Interface mutations in a minibinder designed against cytochrome c6

The target was cytochrome c6 from Methylotuvimicrobium, a member of a family of small heme-containing electron carriers. The site consisted mainly of two loop segments and the helix ends beside them.

Target sequence: MSKSLKIALFSALSLTAVGVAQANDVFNKNCVACHAGGKNVMNPDKTLSSESLEKNGVNSLDAIKKLVSEGKSPMPGFASTLSKEEIESVSAYVLEQAKKGW

Starting sequence of the 86-residue binder: QSYEEFFESEAGDEAAEAYLAIMKRAARANPKTKERLLRYYKEALRALEEGKLDELDEEYYSEAVRAFVRRNAERLKKALKEIEAQ

Co-folded model of the target and the binder:
């Protein structure tokens, strides 16, 4: 890759890294009450583990973004309290943590 | 270990309070979220008052949710009134 392209890519990655840091804050502020450690306090058989996400058909970025945006009682929808960027960032965080085993 | 024991504990009390704060904020911001949560919890509270909470469809009202509603009925009623007033 050219030096200019590497610099642009690095700048984009830096912005992405900032987004990931903000996603951790978003998770801690909005999700951790029920989802600490990838659990689900209000529906314990539907955790955020990779296995549970796959079993319940929410094992993709788009599926998680939709769920976070719309909600599913008792989980509220966050489309009007979080930006699309924040929703994407927290959804990616959930997938990354699921890969790590929380 | 049991859901009732959890929601009676200090950790369960804190989780319930945090959840209710998040629920109220989301419902204030989004009319569809408000409608879904009001319908969901009004049905659960009505069932509790009639002694029929354990008759609710477990697929929609898990054992954990029913324990939450039973333990936190007064807080939940207050939260729903605040949401309706918004």
């Amino acid at each position: 890759m050219s030096k200019s392209l590497k610099i642009a890519l690095f700048s984009a990655l830096s912005l992405t890294a900032v987004g990931v840091a903000q996603a951790n804050d978003v998770f801690n502020k909005n999700c951790v009450a029920c989802h600490a450690g990838g659990k689900n306090v209000m529906n314990p058989d539907k955790t955020l583990s990779s296995e549970s996400l796959e079993k319940n058909g929410v094992n993709s970025l788009d599926a998680i973004k939709k769920l976070v945006s719309e909600g599913k009682s008792p989980m509220p929808g966050f489309a009007s309290t979080l930006s699309k960027e924040e929703i994407e960032s927290v959804s990616a965080y959930v997938l990354e943590q699921a890969k790590k085993g929380w | 270990q049991s859901y009732e024991e959890f929601f009676e504990s200090e950790a369960g009390d804190e989780a319930a309070e945090a959840y209710l704060a998040i629920m109220k904020r989301a419902a204030r911001a989004n009319p569809k979220t408000k409608e879904r949560l009001l319908r969901y919890y009004k049905e659960a509270l009505r069932a509790l008052e009639e002694g029929k909470l354990d008759e609710l469809d477990e697929e929609y009202y898990s054992e954990a949710v029913r324990a939450f509603v039973r333990r936190n009925a007064e807080r939940l009623k207050k939260a729903l009134k605040e949401i309706e007033a918004q």

All structures and outcomes described here came from computation, and none was measured in an experiment.

In the starting model, binder Tyr3, Phe6 and Phe7 (helix 1) and Ala64, Val65 and Phe68 (helix 4) lay against the target loop bearing Val41, Met42 and Pro44. Binder helices 2 and 3 met the other loop, around target Pro74, Pro76 and Phe78. Each variant was compared with the parent sequence, meaning the best design up to that point.

1. With A26L, A29H and A64H, the modelled interface deteriorated sharply. In the parent, binder Ala26 and Ala29 of helix 2 rested on target Pro76 and Ser80, respectively, and binder Ala64 on target Met42 and Pro44. The variant could not be placed reliably on the target. Larger side chains may have crowded these close approaches, although no single mutation could be blamed.

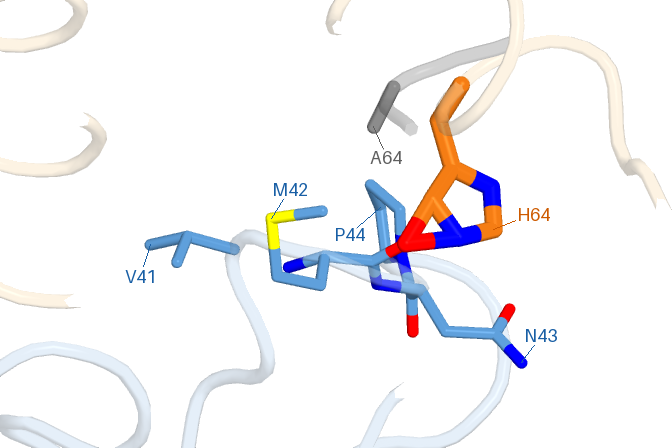
Binder mutation A64H, with the old side chain in gray, the new one in orange, and target Val41, Met42, Asn43 and Pro44 in blue. Throughout, dashed lines are the polar contacts of just the one model drawn; the text counts only contacts that most of the models share.

2. R36K with V65F was predicted to be strongly deleterious. Binder Arg36 in helix 3 had donated a hydrogen bond to the backbone of target Glu70, while binder Val65 sat against target Met42 and Pro74. No dependable binding mode emerged. A phenyl ring may have been too large for the valine's space, but its effect was not isolated.

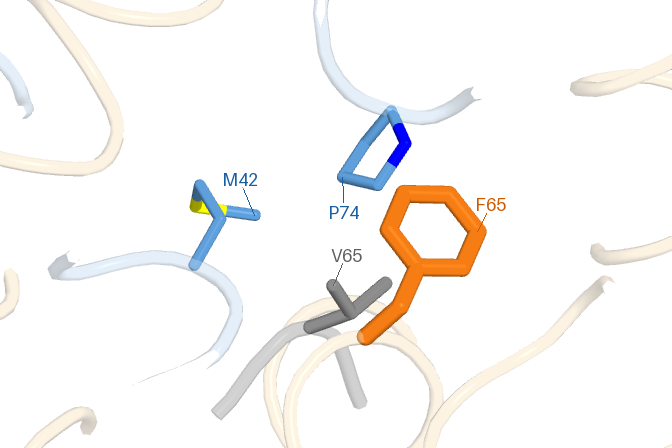
V65F beside target Met42 and Pro74.

3. R36F alone was computed to be highly unfavorable. A phenylalanine side chain could not replace the hydrogen bond to the backbone of target Glu70, and the binder's placement became uncertain. This suggested a preference for a flexible, polar donor at this position.

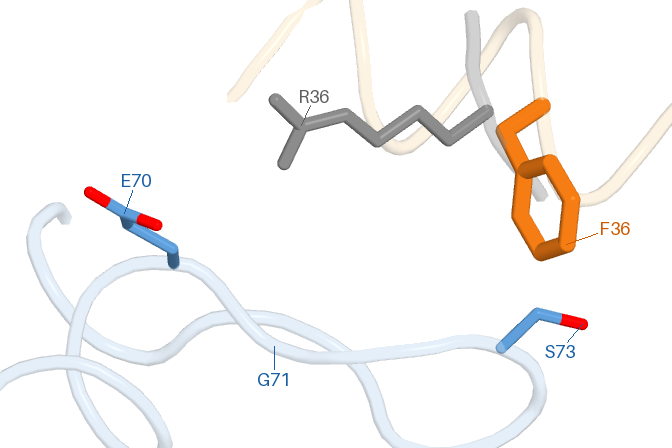
R36F with target Glu70, Gly71 and Ser73.

4. L56M, in a binder loop, was predicted to impair binding. Neither leucine nor methionine touched the target consistently, so the contacts did not explain the result.

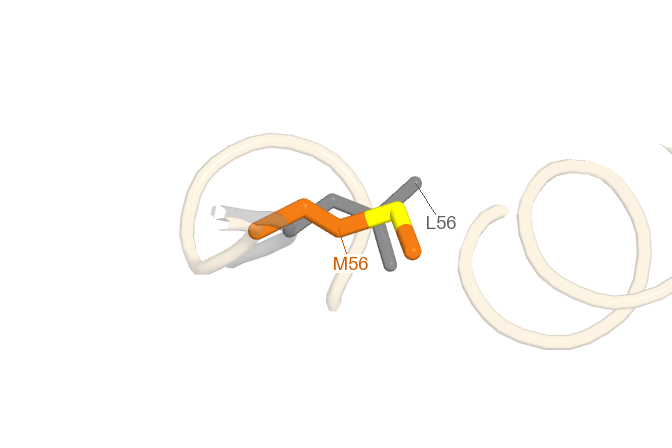
L56M, with no target residue near enough to be drawn.

5. Y3W and S62P together were predicted to impair binding severely. Binder Tyr3 had leaned on target Pro44, and binder Ser62, in the loop before helix 4, had hydrogen-bonded to the backbone of target Met42. The variant gave no well-defined complex. Proline, which lacks both a hydroxyl and an amide hydrogen, plausibly removed that bond, though the bulkier tryptophan may also have contributed.

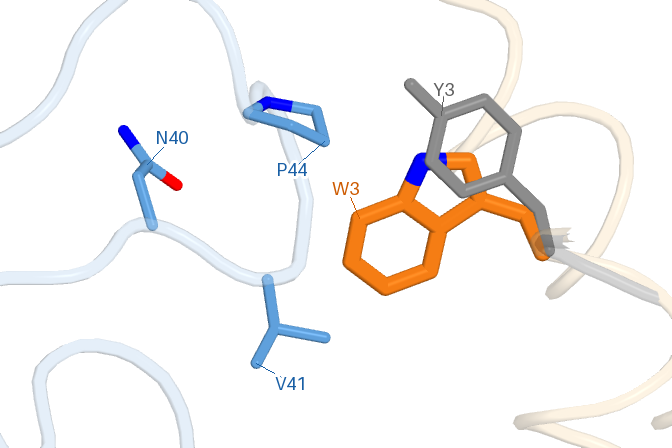
Y3W superimposed on the parent pose, with target Asn40, Val41 and Pro44.

6. The loop mutation Y60E caused the modelled interface to deteriorate greatly. Binder Tyr60 had made no persistent target contact, yet the variant could not be positioned with confidence. The contacts offered no explanation, although the ring may have supported the binder's own structure in this sequence.

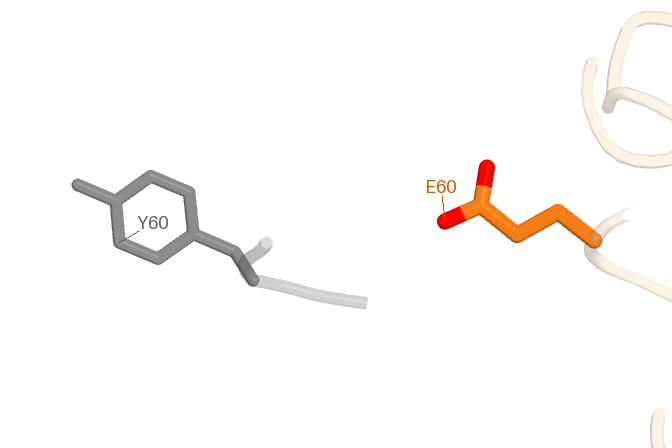
Y60E overlaid on the parent pose, with no target residue within drawing range.

7. F6M combined with I22M was computed to be unfavorable. Binder Met6 retained the contact with target Val41, and binder Met22 in helix 2 reached target Pro76 as well as Phe78. Elsewhere, binder Tyr19 stopped packing against target Pro74, and binder Asn30 lost its hydrogen bond to target Ser80. The flexible methionines preserved hydrophobic contact locally, but perhaps at the expense of the surrounding fit.

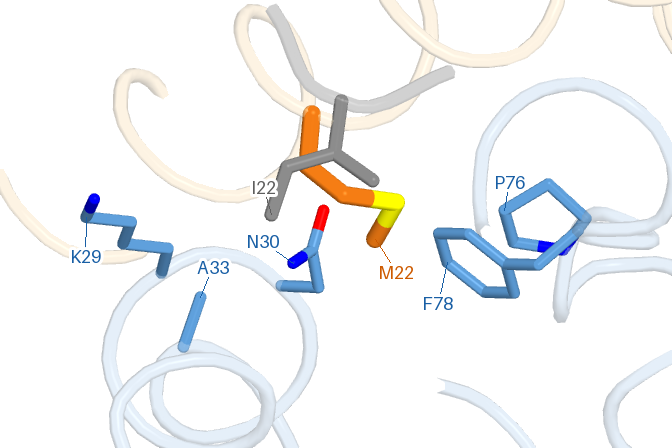
I22M with target Lys29, Asn30, Ala33, Pro76 and Phe78.

8. S2T, A26V and Y60E were together predicted to be strongly deleterious. Of the binder residues replaced, only Ala26 had steadily touched the target, at Pro76, and no trustworthy arrangement was found for the variant. Y60E had been very unfavorable alone and could have accounted for the outcome, leaving the other mutations unresolved.

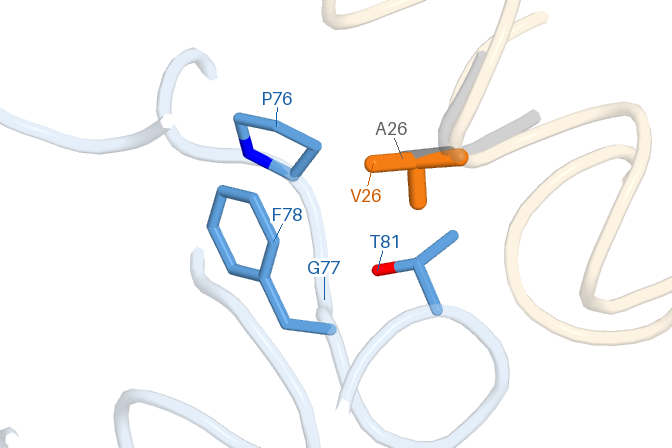
A26V superimposed on the parent pose, with target Pro76, Gly77, Phe78 and Thr81.

9. With E14R and R36K, the modelled interface improved. Binder position 14, in helix 2, had no stable target contact before or after. Binder Lys36 only grazed target Glu70 and Ser73, where arginine had hydrogen-bonded to the Glu70 backbone, so the contacts did not account for the gain. The more positive charge from E14R may have helped, but the mutations were not separated. Both were carried forward in the parent sequence.

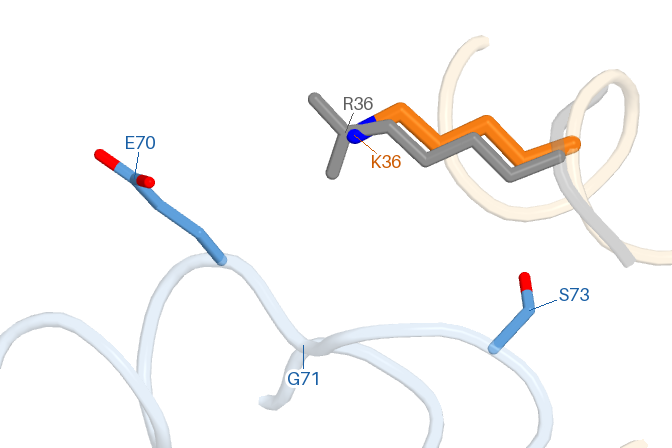
R36K beside target Glu70, Gly71 and Ser73.

10. On the new parent, A26V with Y60E was predicted to impair binding. Binder Val26 extended the alanine's contact with target Pro76 to Phe78 and Thr81, while binder Glu60 made no lasting contact. Binder Phe7 gained target Met42, but binder Tyr19 lost target Cys34. Broader packing at one position may thus have come with a less suitable fit elsewhere.

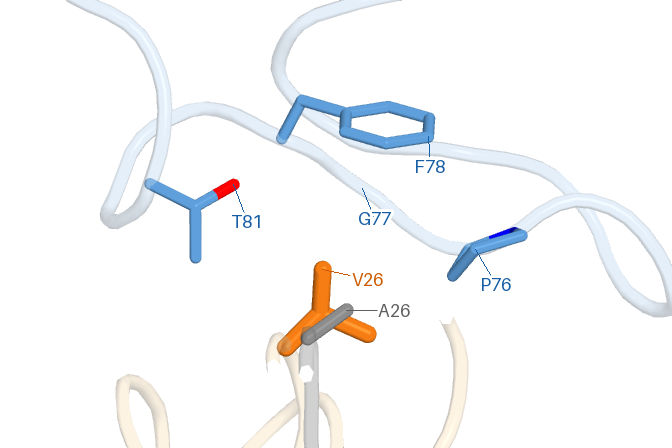
A26V with target Pro76, Gly77, Phe78 and Thr81.

11. The helix 2 mutations I22W, R25Y and A29K were computed to be highly unfavorable. Binder Ile22 had lain against target Asn30 and Phe78, binder Arg25 had hydrogen-bonded to that same asparagine, and binder Ala29 had touched target Ser80. The variant had no reliable bound orientation. Added bulk and loss of the arginine's bond were both plausible causes.

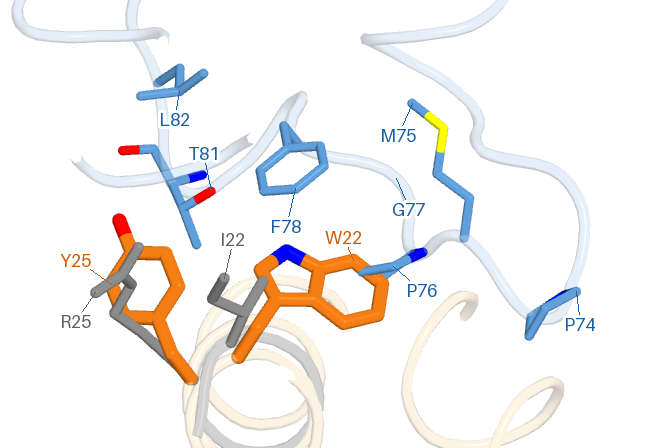
I22W and R25Y overlaid on the parent pose, with target Pro74 through Phe78, Thr81 and Leu82.

12. With A26V as the only mutation, the modelled interface deteriorated sharply. Valine again contacted target Pro76, Phe78 and Thr81, where alanine had met only Pro76. These added contacts did not explain the decline, although the branched side chain may have been poorly accommodated in this particular parent.

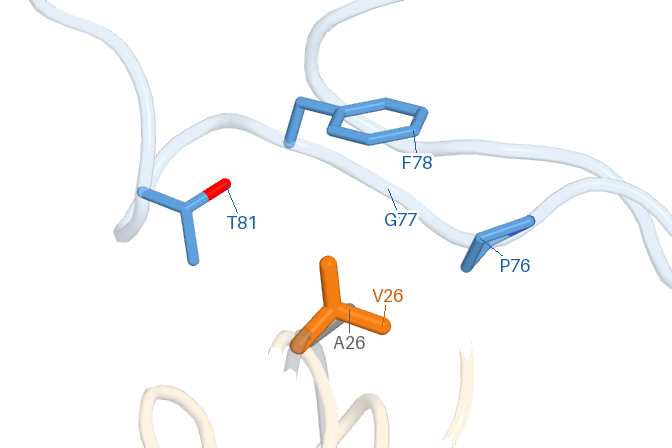
A26V facing target Pro76, Gly77, Phe78 and Thr81.

13. S62L and F68M were predicted to impair binding severely. Binder Leu62 still touched target Asn43 but lacked the serine's hydrogen bond to the backbone of target Met42, whereas binder Met68 kept its contact with that methionine. Binder Phe7 shifted from target Val41 to Met42, and binder Ile22 and Tyr40 lost target Asn30 and Pro74, respectively. Together with variant 5, this pointed to a role for the serine's bond, although Ser62 was never mutated alone.

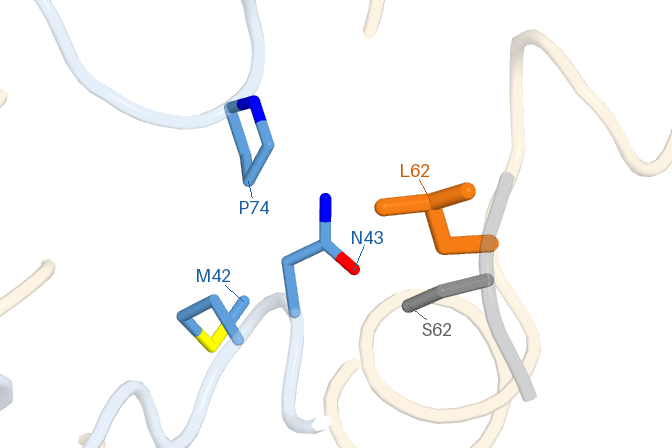
S62L with target Met42, Asn43 and Pro74.

14. F6N was predicted to be strongly deleterious. Binder Phe6 had covered target Val41, whereas the smaller, polar asparagine made no consistent contact. The valine therefore appeared to need a large hydrophobic partner.

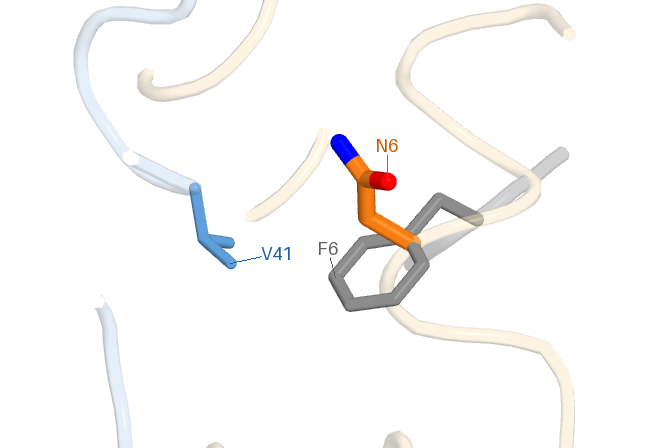
F6N beside target Val41.

15. E63K, in helix 4, was computed to be favorable. Neither side chain engaged the target steadily, though binder Phe7 gained a contact with target Met42. Like E14R, the mutation replaced an acidic residue with a basic one outside the direct contacts, suggesting an electrostatic or other indirect effect. It was retained in the parent sequence.

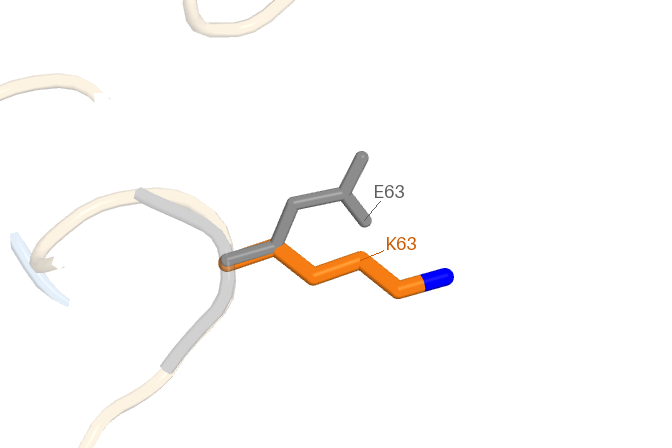
E63K, with no target residue close enough to appear.

16. S2T, A26V and L37D were together predicted to be beneficial. Binder position 2 remained without steady contact, and binder Val26 again added target Phe78 and Thr81 to Pro76. In helix 3, binder Leu37 had brushed target Ser73, Pro74 and Pro76, and the aspartate stayed only in light contact with Ser73 and Pro76. Binder Ala29 gained target Thr81, while binder Asn30 exchanged its hydrogen bond to target Ser80 for bonds to the backbone of target Gly77 and Ala79. Because A26V alone had been very unfavorable, its effect seemed to depend on context. Replacing Leu37 may have let the helices settle around the valine, but neither L37D nor S2T was tested separately. All three mutations were kept.

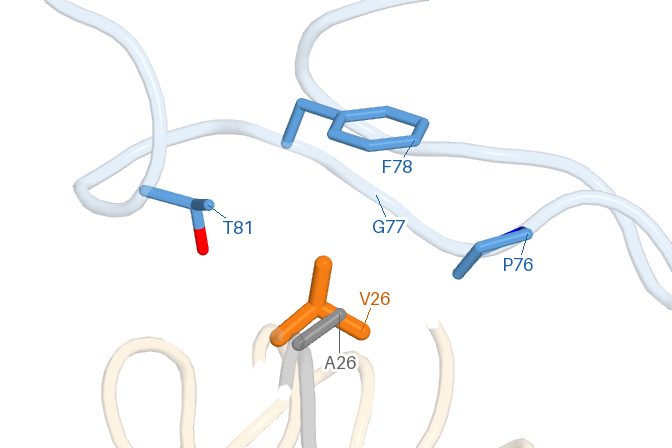
A26V alongside target Pro76, Gly77, Phe78 and Thr81.

Variant 16 was the best design overall, carrying S2T, E14R, A26V, R36K, L37D and E63K. Its interface was modelled with confidence and was computed to be far more favorable than that of the starting design.

Final sequence: QTYEEFFESEAGDRAAEAYLAIMKRVARANPKTKEKDLRYYKEALRALEEGKLDELDEEYYSKAVRAFVRRNAERLKKALKEIEAQ

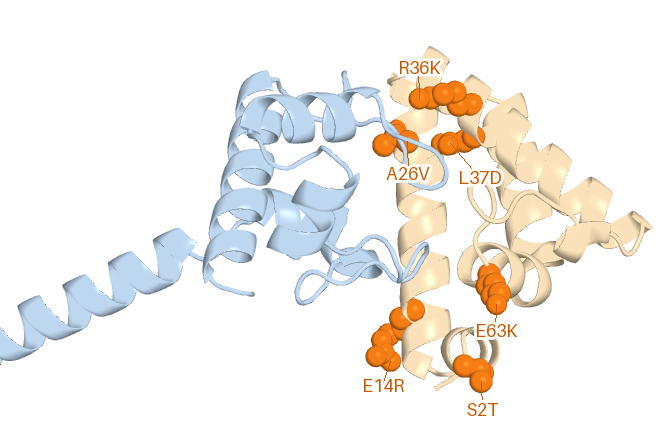
The whole final complex, with the target in pale blue, the binder in pale orange, and side chains that differ from the start as orange spheres.

The predictions favored a binder that covered both target loops with closely fitted hydrophobic side chains. Around target Val41, Met42 and Pro44, this meant aromatic residues at binder positions 3, 6, 7 and 68, with the compact Ala64 and Val65 beside them. Of these, only Phe6 was tested by a lone mutation. Binder Tyr19 bridged the loops, contacting target Cys34, Met42 and Pro74 and hydrogen-bonding to the Pro74 backbone. Binder Ile22, Val26, Ala29 and Tyr40 covered the stretch from target Ser73 to Thr81, with valine at position 26 favored only in the company of L37D and S2T.

The favored polar contacts were largely to the target backbone: binder Ser62 to Met42, binder Lys36 to Glu70, binder Thr33 to Gly77, and binder Asn30 to Gly77 and Ala79. In the final model, binder Arg25 also hydrogen-bonded to target Asn30, and binder Glu59 formed a salt bridge with target Lys46. Outside the direct contacts, a basic residue was favored at binder position 63 and possibly at 14.

The predictions argued against a small polar residue at binder position 6, phenylalanine at 36, and the loop mutations L56M and Y60E. Less directly, since the evidence came from combined mutations, they also disfavored replacing binder Ser62 or introducing bulky side chains at positions 22, 26, 29, 64 and 65.